# Designing a minibinder against a cyanobacterial PIN domain protein

A tyrosine at the end of a helix is the landmark of this site on a PIN domain-containing protein from Cyanobacteriota. The binder facing it is a 63-residue miniprotein with three helices. All structures and binding outcomes here come from computation, not measurement.

Target sequence: MSAFLLDTHAFIWLSEDDPNLPDFLRERIDQADFVYVSIASLWEIAIKLNLGKLSLKQNYEIIGIELGYSDIIVLPISFRDTALIRHLPLHHRDPFDRMLIAQAMNHSLIVVSRDRAFDAYSIQRIW

Starting binder: ERDRWNALIASMSPELKERFLEALDDLVDAMMSGPPRPSKEERRAALDRLYDRFAPEVEREQQ

The predicted pose of the binder on its target:
Amino acid sequence: MSAFLLDTHAFIWLSEDDPNLPDFLRERIDQADFVYVSIASLWEIAIKLNLGKLSLKQNYEIIGIELGYSDIIVLPISFRDTALIRHLPLHHRDPFDRMLIAQAMNHSLIVVSRDRAFDAYSIQRIW
Amino acid sequence: ERDRWNALIASMSPELKERFLEALDDLVDAMMSGPPRPSKEERRAALDRLYDRFAPEVEREQQ
């Protein structure tokens, strides 16, 4: 049984069919029992779009529509997730990535991310 | 289908787009709700109904 949590970039690259997401990861994601994207990643995307620091190939509203058609599950933030963050070592300071780490710990998810900084924590990462 | 949605949205006037986005936001929230989350069939049907609701309005504006 495999359950993946896409980081923000992996989610964007998957939704845009971007080659930055390697083919073997696409296959692993296609075969996975569960694939999640955090509400924190959607929040990060919205912030970066507002600030002009991110460009998407498609409108933001298309992301919502495609999530509706897909098997990808949007993972909400729980109180338990926020409680865990208080105790996370400060190896990684990005608040969005810290939430992904907490959610991966609480839900036993494998993080799909190119960022090796996740390896400092007791979670699994594939890339 | 991504292409048909992109075409529909791109054709909307600002006023129609505002109404559409409000309806879309409500629908997307409902589709993410749980437990239980609406089934894949229910989500597809709801999206199709939203498309069908706004497609005639877009056509009227293009005349």

The tyrosine is target Y69, and its helix also carries nonpolar I62, I65 and L67, acidic E61 and E66, and two glycines, G64 and G68. Each trial mutates the binder and compares the result with the reference, the best design so far.

## Trial 1: I9Y and L47K

Problem: How does the starting binder respond to I9Y in helix 1 and L47K in helix 3?

Solution: The pair is predicted to be severely damaging and is dropped. Binder L47 rests on target I65, G68 and Y69, while binder I9 only grazes the site. The variant cannot be placed reliably, so its contacts are unknown. Burying lysine's charge on a nonpolar patch is a plausible cost, though the bulkier tyrosine may also contribute.

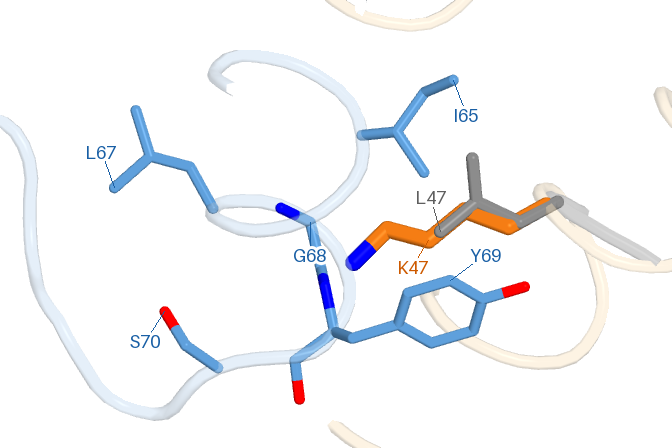
L47K laid onto the reference pose, with the old side chain gray, the new one orange and target residues, including I65, G68 and Y69, blue. Here and below, any dashes link polar atoms that lie close in one sampled model; only those that persist from model to model count as bonds in the text.

## Trial 2: R2P and R44E

Problem: What happens when two arginines go, through R2P in helix 1 and R44E in helix 3?

Solution: This is predicted to be damaging, so the reference stays. Binder R2 forms a salt bridge with target E66 and hydrogen bonds with target Q58 and the S15 backbone. Proline can do neither and merely brushes the surface. Binder position 44 touches target Y69 either way, so the lost polar bonds are the more visible suspect.

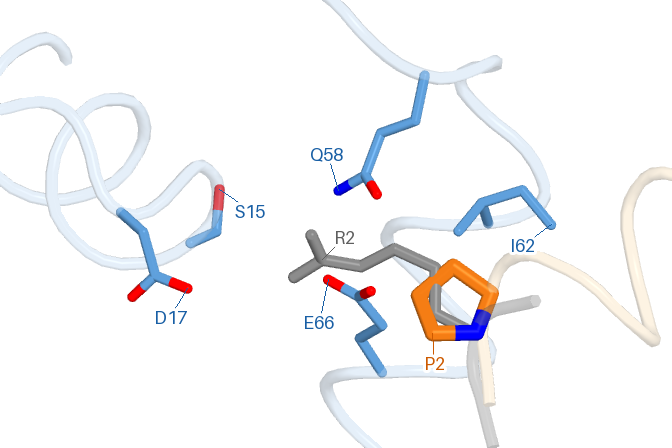
R2P beside target S15, Q58, I62 and E66.

## Trial 3: N6A and M32A

Problem: What comes of trimming side chains with N6A in helix 1 and M32A in helix 2?

Solution: The trimming is predicted to be damaging and is not kept. Binder A6 hardly reaches target I62, against which the asparagine lay. Binder A32 keeps target V74 and adds a backbone hydrogen bond to it, but loses methionine's contact with target L67. Both alanines probably leave nonpolar surface less covered.

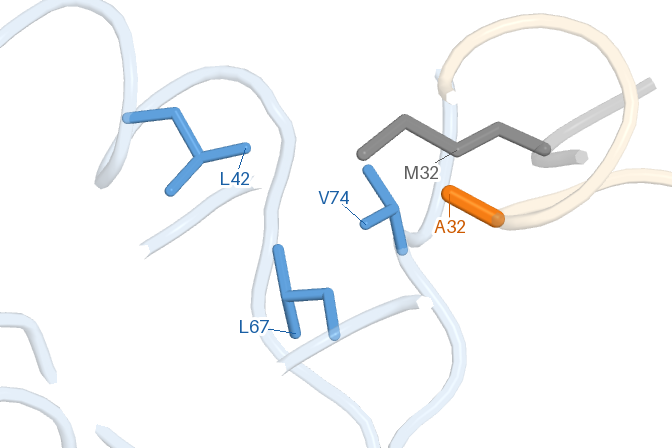
M32A near target L42, L67 and V74.

## Trial 4: N6A and Y51L

Problem: How does N6A fare when paired with Y51L in helix 3?

Solution: Predicted to be strongly damaging, this variant is set aside. Contact with target I62 fades again, and target Y69 loses a hydrogen bond from binder R4 while gaining packing from binder W5. Neither residue at binder position 51 touches the target steadily, so the contacts do not readily explain the size of the drop.

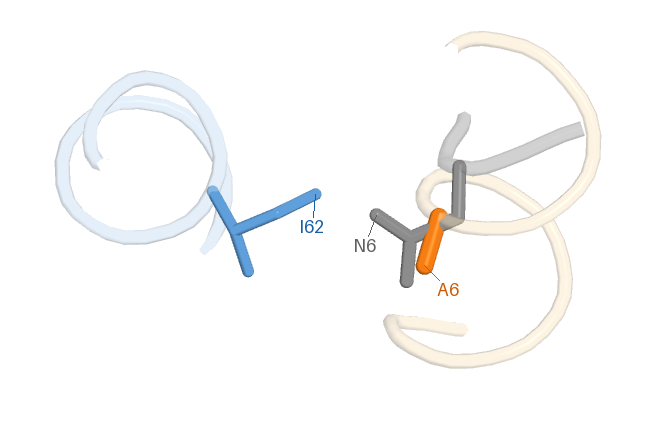
N6A next to target I62.

## Trial 5: R4P and N6D

Problem: What do R4P and N6D, both in helix 1, do together?

Solution: They are predicted to be damaging, and the reference stands. Binder position 4 loses its hydrogen bond to target Y69, while position 6 still lies against target I62. Binder R2 loses its bonds to target S15 and E66, and binder D3 comes near the like-charged E66. Proline may be distorting the start of the helix.

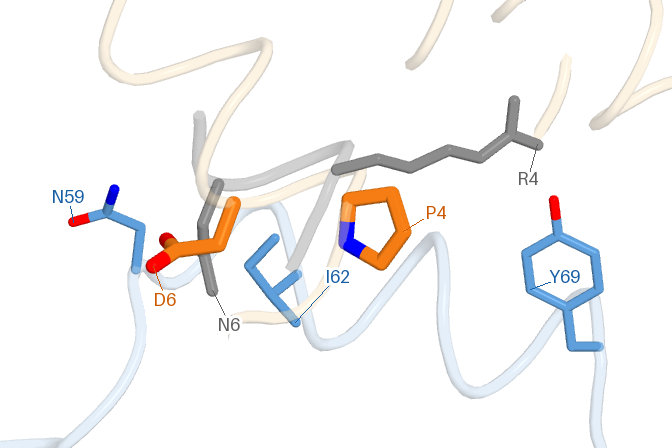
N6D and R4P with target N59, I62 and Y69.

## Trial 6: K17Q, L24F and M31Q

Problem: What follows from K17Q, L24F and M31Q along helix 2?

Solution: The trio is predicted to be severely damaging and is discarded. Binder position 17 loses a faint contact with target E61, and glutamine only skims target G68, where methionine packed. Binder F24 keeps leucine's contacts with target E61 and I65 and adds G64. The ring may crowd the helices, but its effect is not isolated.

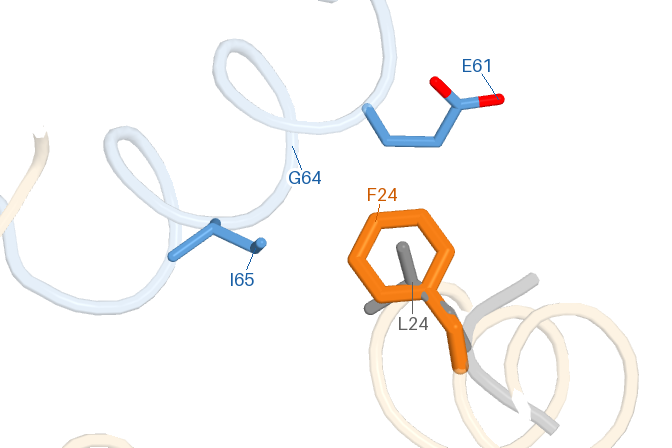
L24F against target E61, G64 and I65.

## Trial 7: K40L and R44V

Problem: What if two charges in helix 3 become nonpolar, through K40L and R44V?

Solution: The change is predicted to be advantageous, and both mutations enter the reference. Binder position 40 trades a salt bridge with target D71 for packing against target Y69, which position 44 touches before and after. A nonpolar pair around the ring may be worth more than a salt bridge competing with water.

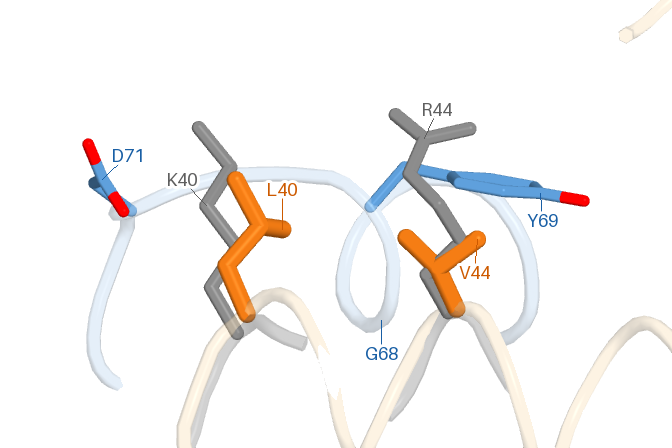
K40L and R44V around target G68, Y69 and D71.

## Trial 8: E1D and M31L

Problem: How do E1D at the N-terminus and M31L in helix 2 affect the new reference?

Solution: They are predicted to be tolerated, with essentially no change, so the reference is retained. The shorter aspartate gives up glutamate's hydrogen bond and packing with target Y69, and leucine meets target G68 more lightly than methionine does. Neither original contact appears essential in this setting.

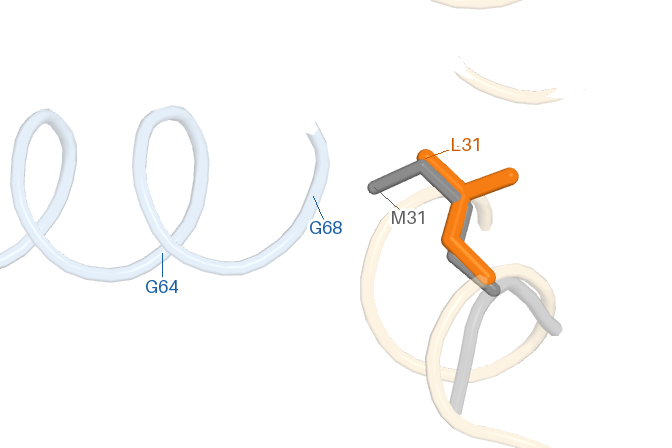
M31L near target G64 and G68.

## Trial 9: R2Y, I9L and L40N

Problem: What results from R2Y and I9L in helix 1, with L40N in helix 3?

Solution: This set is predicted to be strongly damaging and goes no further. Binder Y2 lies across target I62, E66 and Y69 but lacks arginine's bonds to target S15 and E66. Binder L9 settles closer to target I62, whereas binder N40 loosens from target Y69. Binder E1 and N6 also lose their links to target Y69 and Q58, respectively. The new packing apparently cannot repay these losses.

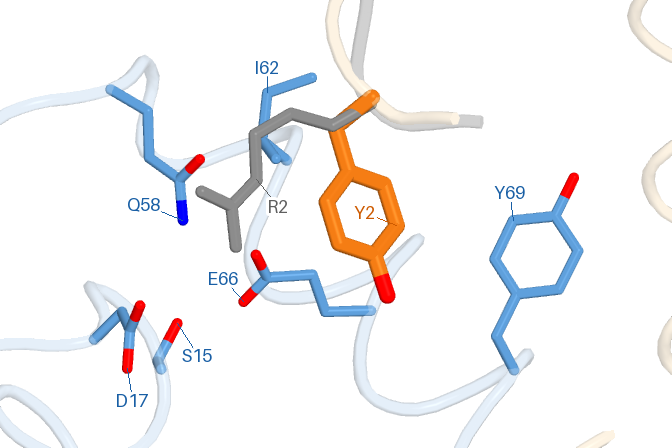
R2Y among target S15, Q58, I62, E66 and Y69.

## Trial 10: V44W and L47T

Problem: How does helix 3 take V44W together with L47T?

Solution: The reference holds, as the pair is predicted to be severely damaging. Tryptophan touches target Y69, as valine did. Binder T47 gains a hydrogen bond to the target G68 backbone but loses leucine's contact with target I65. Contacts shift elsewhere too, suggesting that the changed bulk reseats the binder.

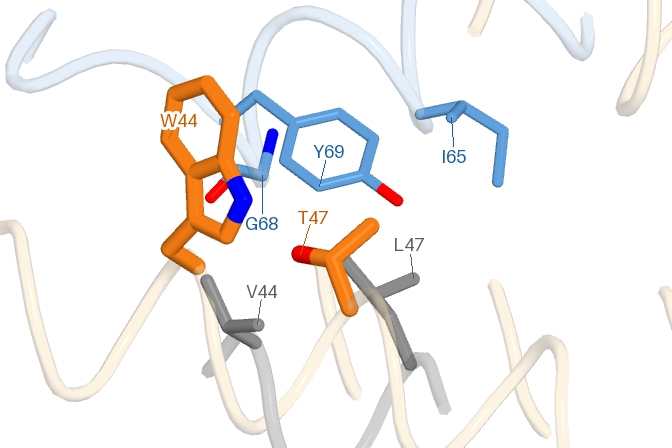
L47T and V44W with target I65, G68 and Y69.

## Trial 11: N6Q, I9N and L24V

Problem: What is the effect of N6Q and I9N in helix 1, plus L24V in helix 2?

Solution: Together they are predicted to be strongly damaging, and none is kept. Binder position 6 retains target I62 but loses a hydrogen bond to target Q58. Binder N9 grazes only target N59, leaving the isoleucines, and binder V24 keeps target I65 but no longer reaches E61. Several small losses may add up.

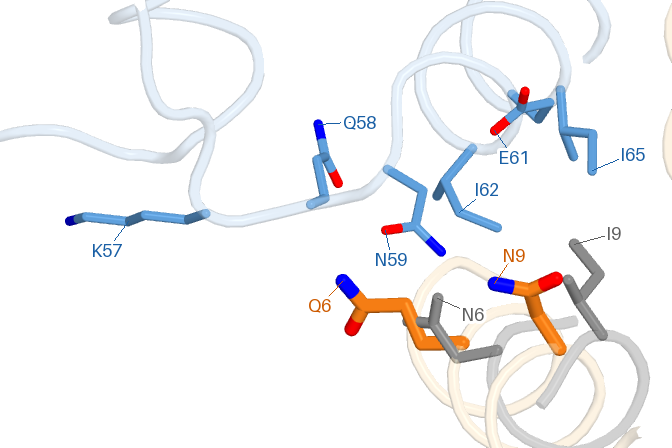
N6Q and I9N near target Q58, N59, I62 and I65.

## Trial 12: E1W, N6L and L21N

Problem: What happens with E1W at the N-terminus, N6L in helix 1 and L21N in helix 2?

Solution: The combination is predicted to be advantageous and becomes the reference. Tryptophan exchanges a hydrogen bond to target Y69 for broad packing over target I62, I65, E66 and Y69. Binder L6 gives up the hydrogen bond to target Q58 but rests on Q58, N59 and I62. Binder N21 adds a hydrogen bond to target E61, which leucine could only touch. Any of these could contribute.

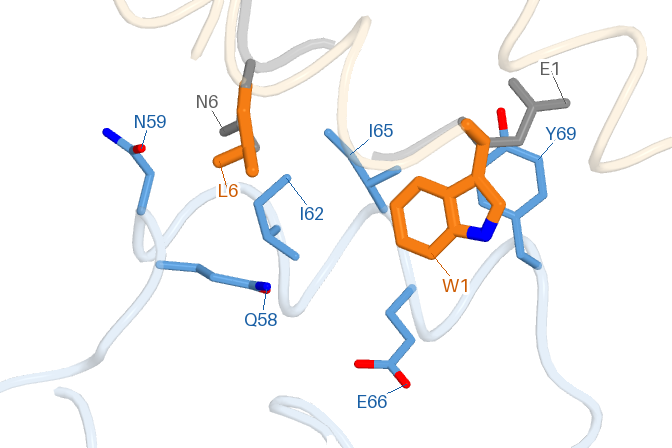
E1W and N6L over target Q58, N59, I62, I65, E66 and Y69.

## Trial 13: W1E and N21L

Problem: What if W1E and N21L reverse two of those mutations, leaving binder L6 in place?

Solution: The reversal is predicted to be severely damaging and is not adopted. Binder E1 returns to touching and hydrogen-bonding only target Y69, and binder L21 cannot hydrogen-bond to target E61. N6L alone therefore seems insufficient for the previous gain, though positions 1 and 21 are not separated here.

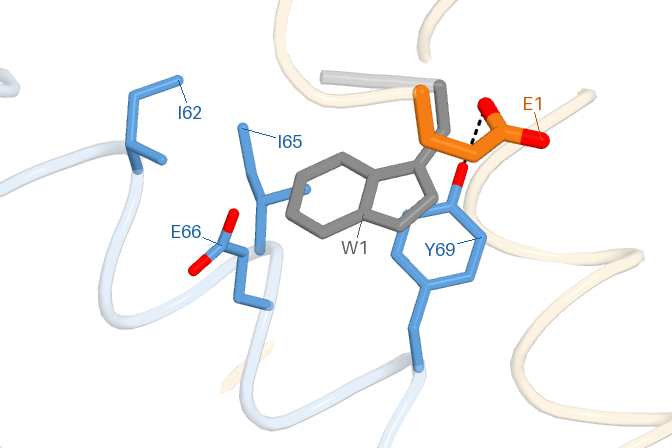
W1E beside target I62, I65, E66 and Y69.

## Trial 14: W1E and D25W

Problem: How does W1E fare alongside D25W in helix 2?

Solution: This pairing is predicted to be advantageous, and both mutations are carried forward. Binder position 1 again shrinks to a contact with target Y69. Binder D25 had no steady partner, whereas W25 lies on target Y60 and E61. Adding aromatic surface and removing a negative charge near that glutamate may outweigh the packing lost at the terminus.

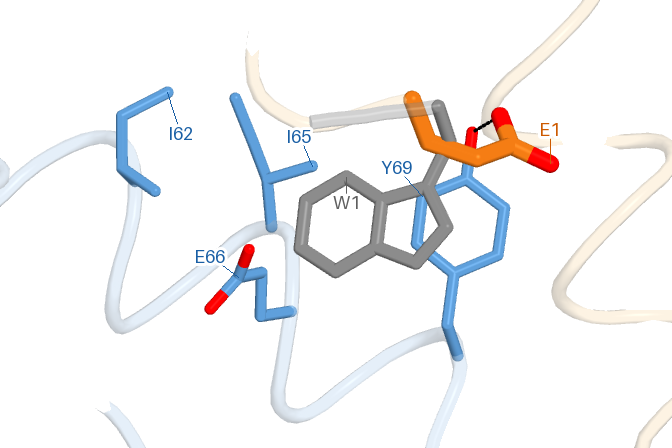
W1E with target I62, I65, E66 and Y69.

## Trial 15: V44M and L47I

Problem: What comes of exchanging nonpolar residues in helix 3 with V44M and L47I?

Solution: The exchange is predicted to be strongly damaging, leaving the reference unchanged. Both positions still touch target Y69, and position 47 still touches target G68. However, target Y69 now hydrogen-bonds to binder D48 instead of binder W5. The direct contacts explain little; side-chain shape may alter how the ring is held.

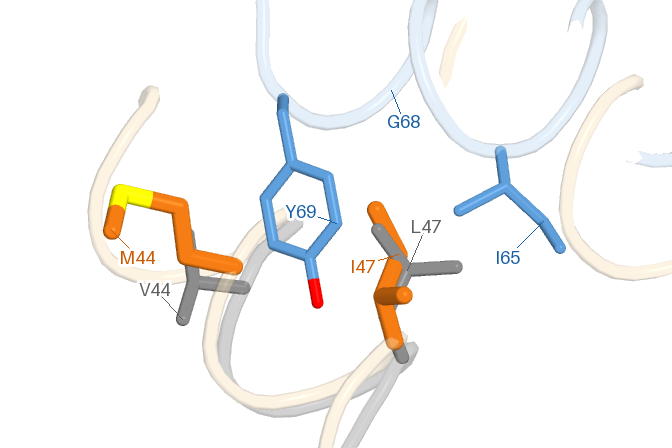
L47I and V44M against target I65, G68 and Y69.

## Trial 16: L6A, V28K and R43K

Problem: What follows from one mutation in each helix, L6A, V28K and R43K?

Solution: They are predicted to be severely damaging and are dropped. In the reference, binder L6 covers target I62, binder V28 sits on target G64, and binder R43 bonds to target D71 and the G68 and S70 backbone. No dependable pose emerges for the variant. Lysine may fit poorly over the glycine and cannot reproduce arginine's spread of hydrogen bonds, while alanine offers less packing.

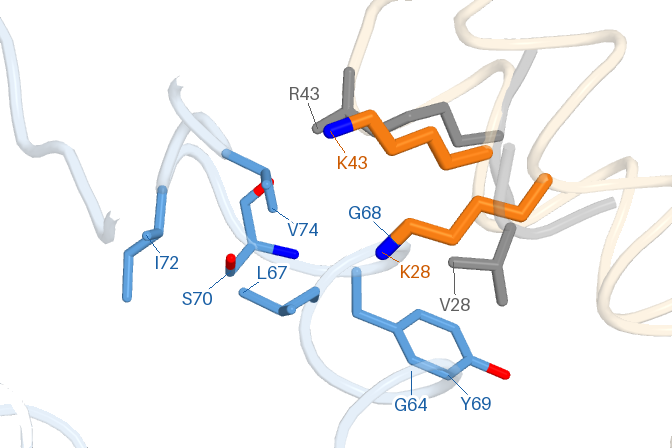
V28K and R43K laid onto the reference pose, near target G64, G68, Y69 and S70.

## Trial 17: E1W, M32N and D48W

Problem: What does terminal E1W do in company with M32N in helix 2 and D48W in helix 3?

Solution: The variant is predicted to be damaging, so the reference remains. Binder W1 extends from target Y69 to I65 and E66, and binder W48 firms up a faint contact with target Y69. Binder N32 hydrogen-bonds to the target V74 backbone but abandons L67, and binder R37 loses its bond to target S70. These losses may outweigh the added aromatic packing.

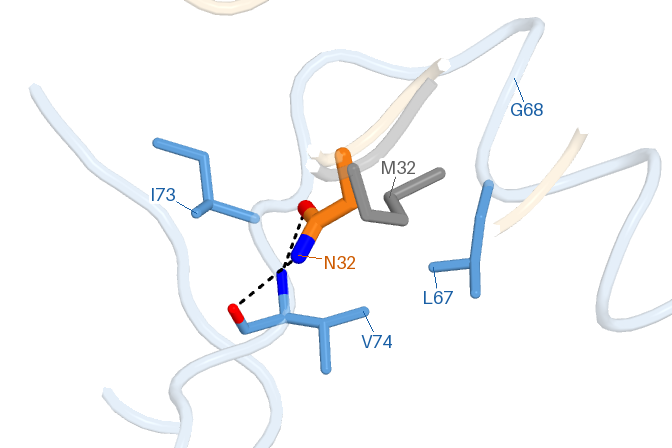
M32N near target L67, G68, I73 and V74.

## What this target wants from a binder

The best design is that of trial 14, which carries N6L, L21N, D25W, K40L and R44V. It is predicted to be far better than the start, with a confidently modelled interface.

Its sequence: ERDRWLALIASMSPELKERFNEALWDLVDAMMSGPPRPSLEERVAALDRLYDRFAPEVEREQQ

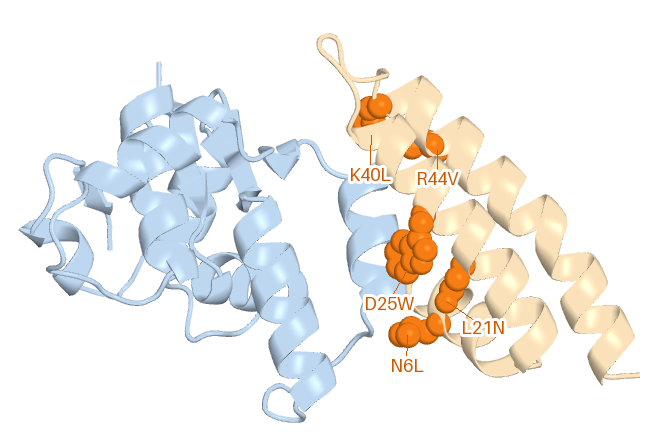
The whole complex, with the target pale blue, the binder pale orange and side chains that differ from the start as orange spheres.

The predictions favor a fitted nonpolar surround for target Y69, made of binder L40, V44 and L47, with a hydrogen bond from binder W5. Along the same target helix, they favor binder L6 on I62, L24 on I65, compact V28 on G64 and M32 on L67. Near target E61, they favor an amide at binder position 21 and an aromatic ring at 25. Binder arginines 2, 37 and 43 supply the polar edges, reaching the target backbone and its acidic E66 and D71. Binder position 1 appears more permissive.

Because mutations come in groups, the warnings are inferences. The predictions disfavor variants that put lysine at binder position 28 or 47, introduce proline into helix 1, replace R2 or shorten M32. Every variant that replaces binder L47 fares far worse, even with isoleucine, which suggests that shape matters here as well as hydrophobicity.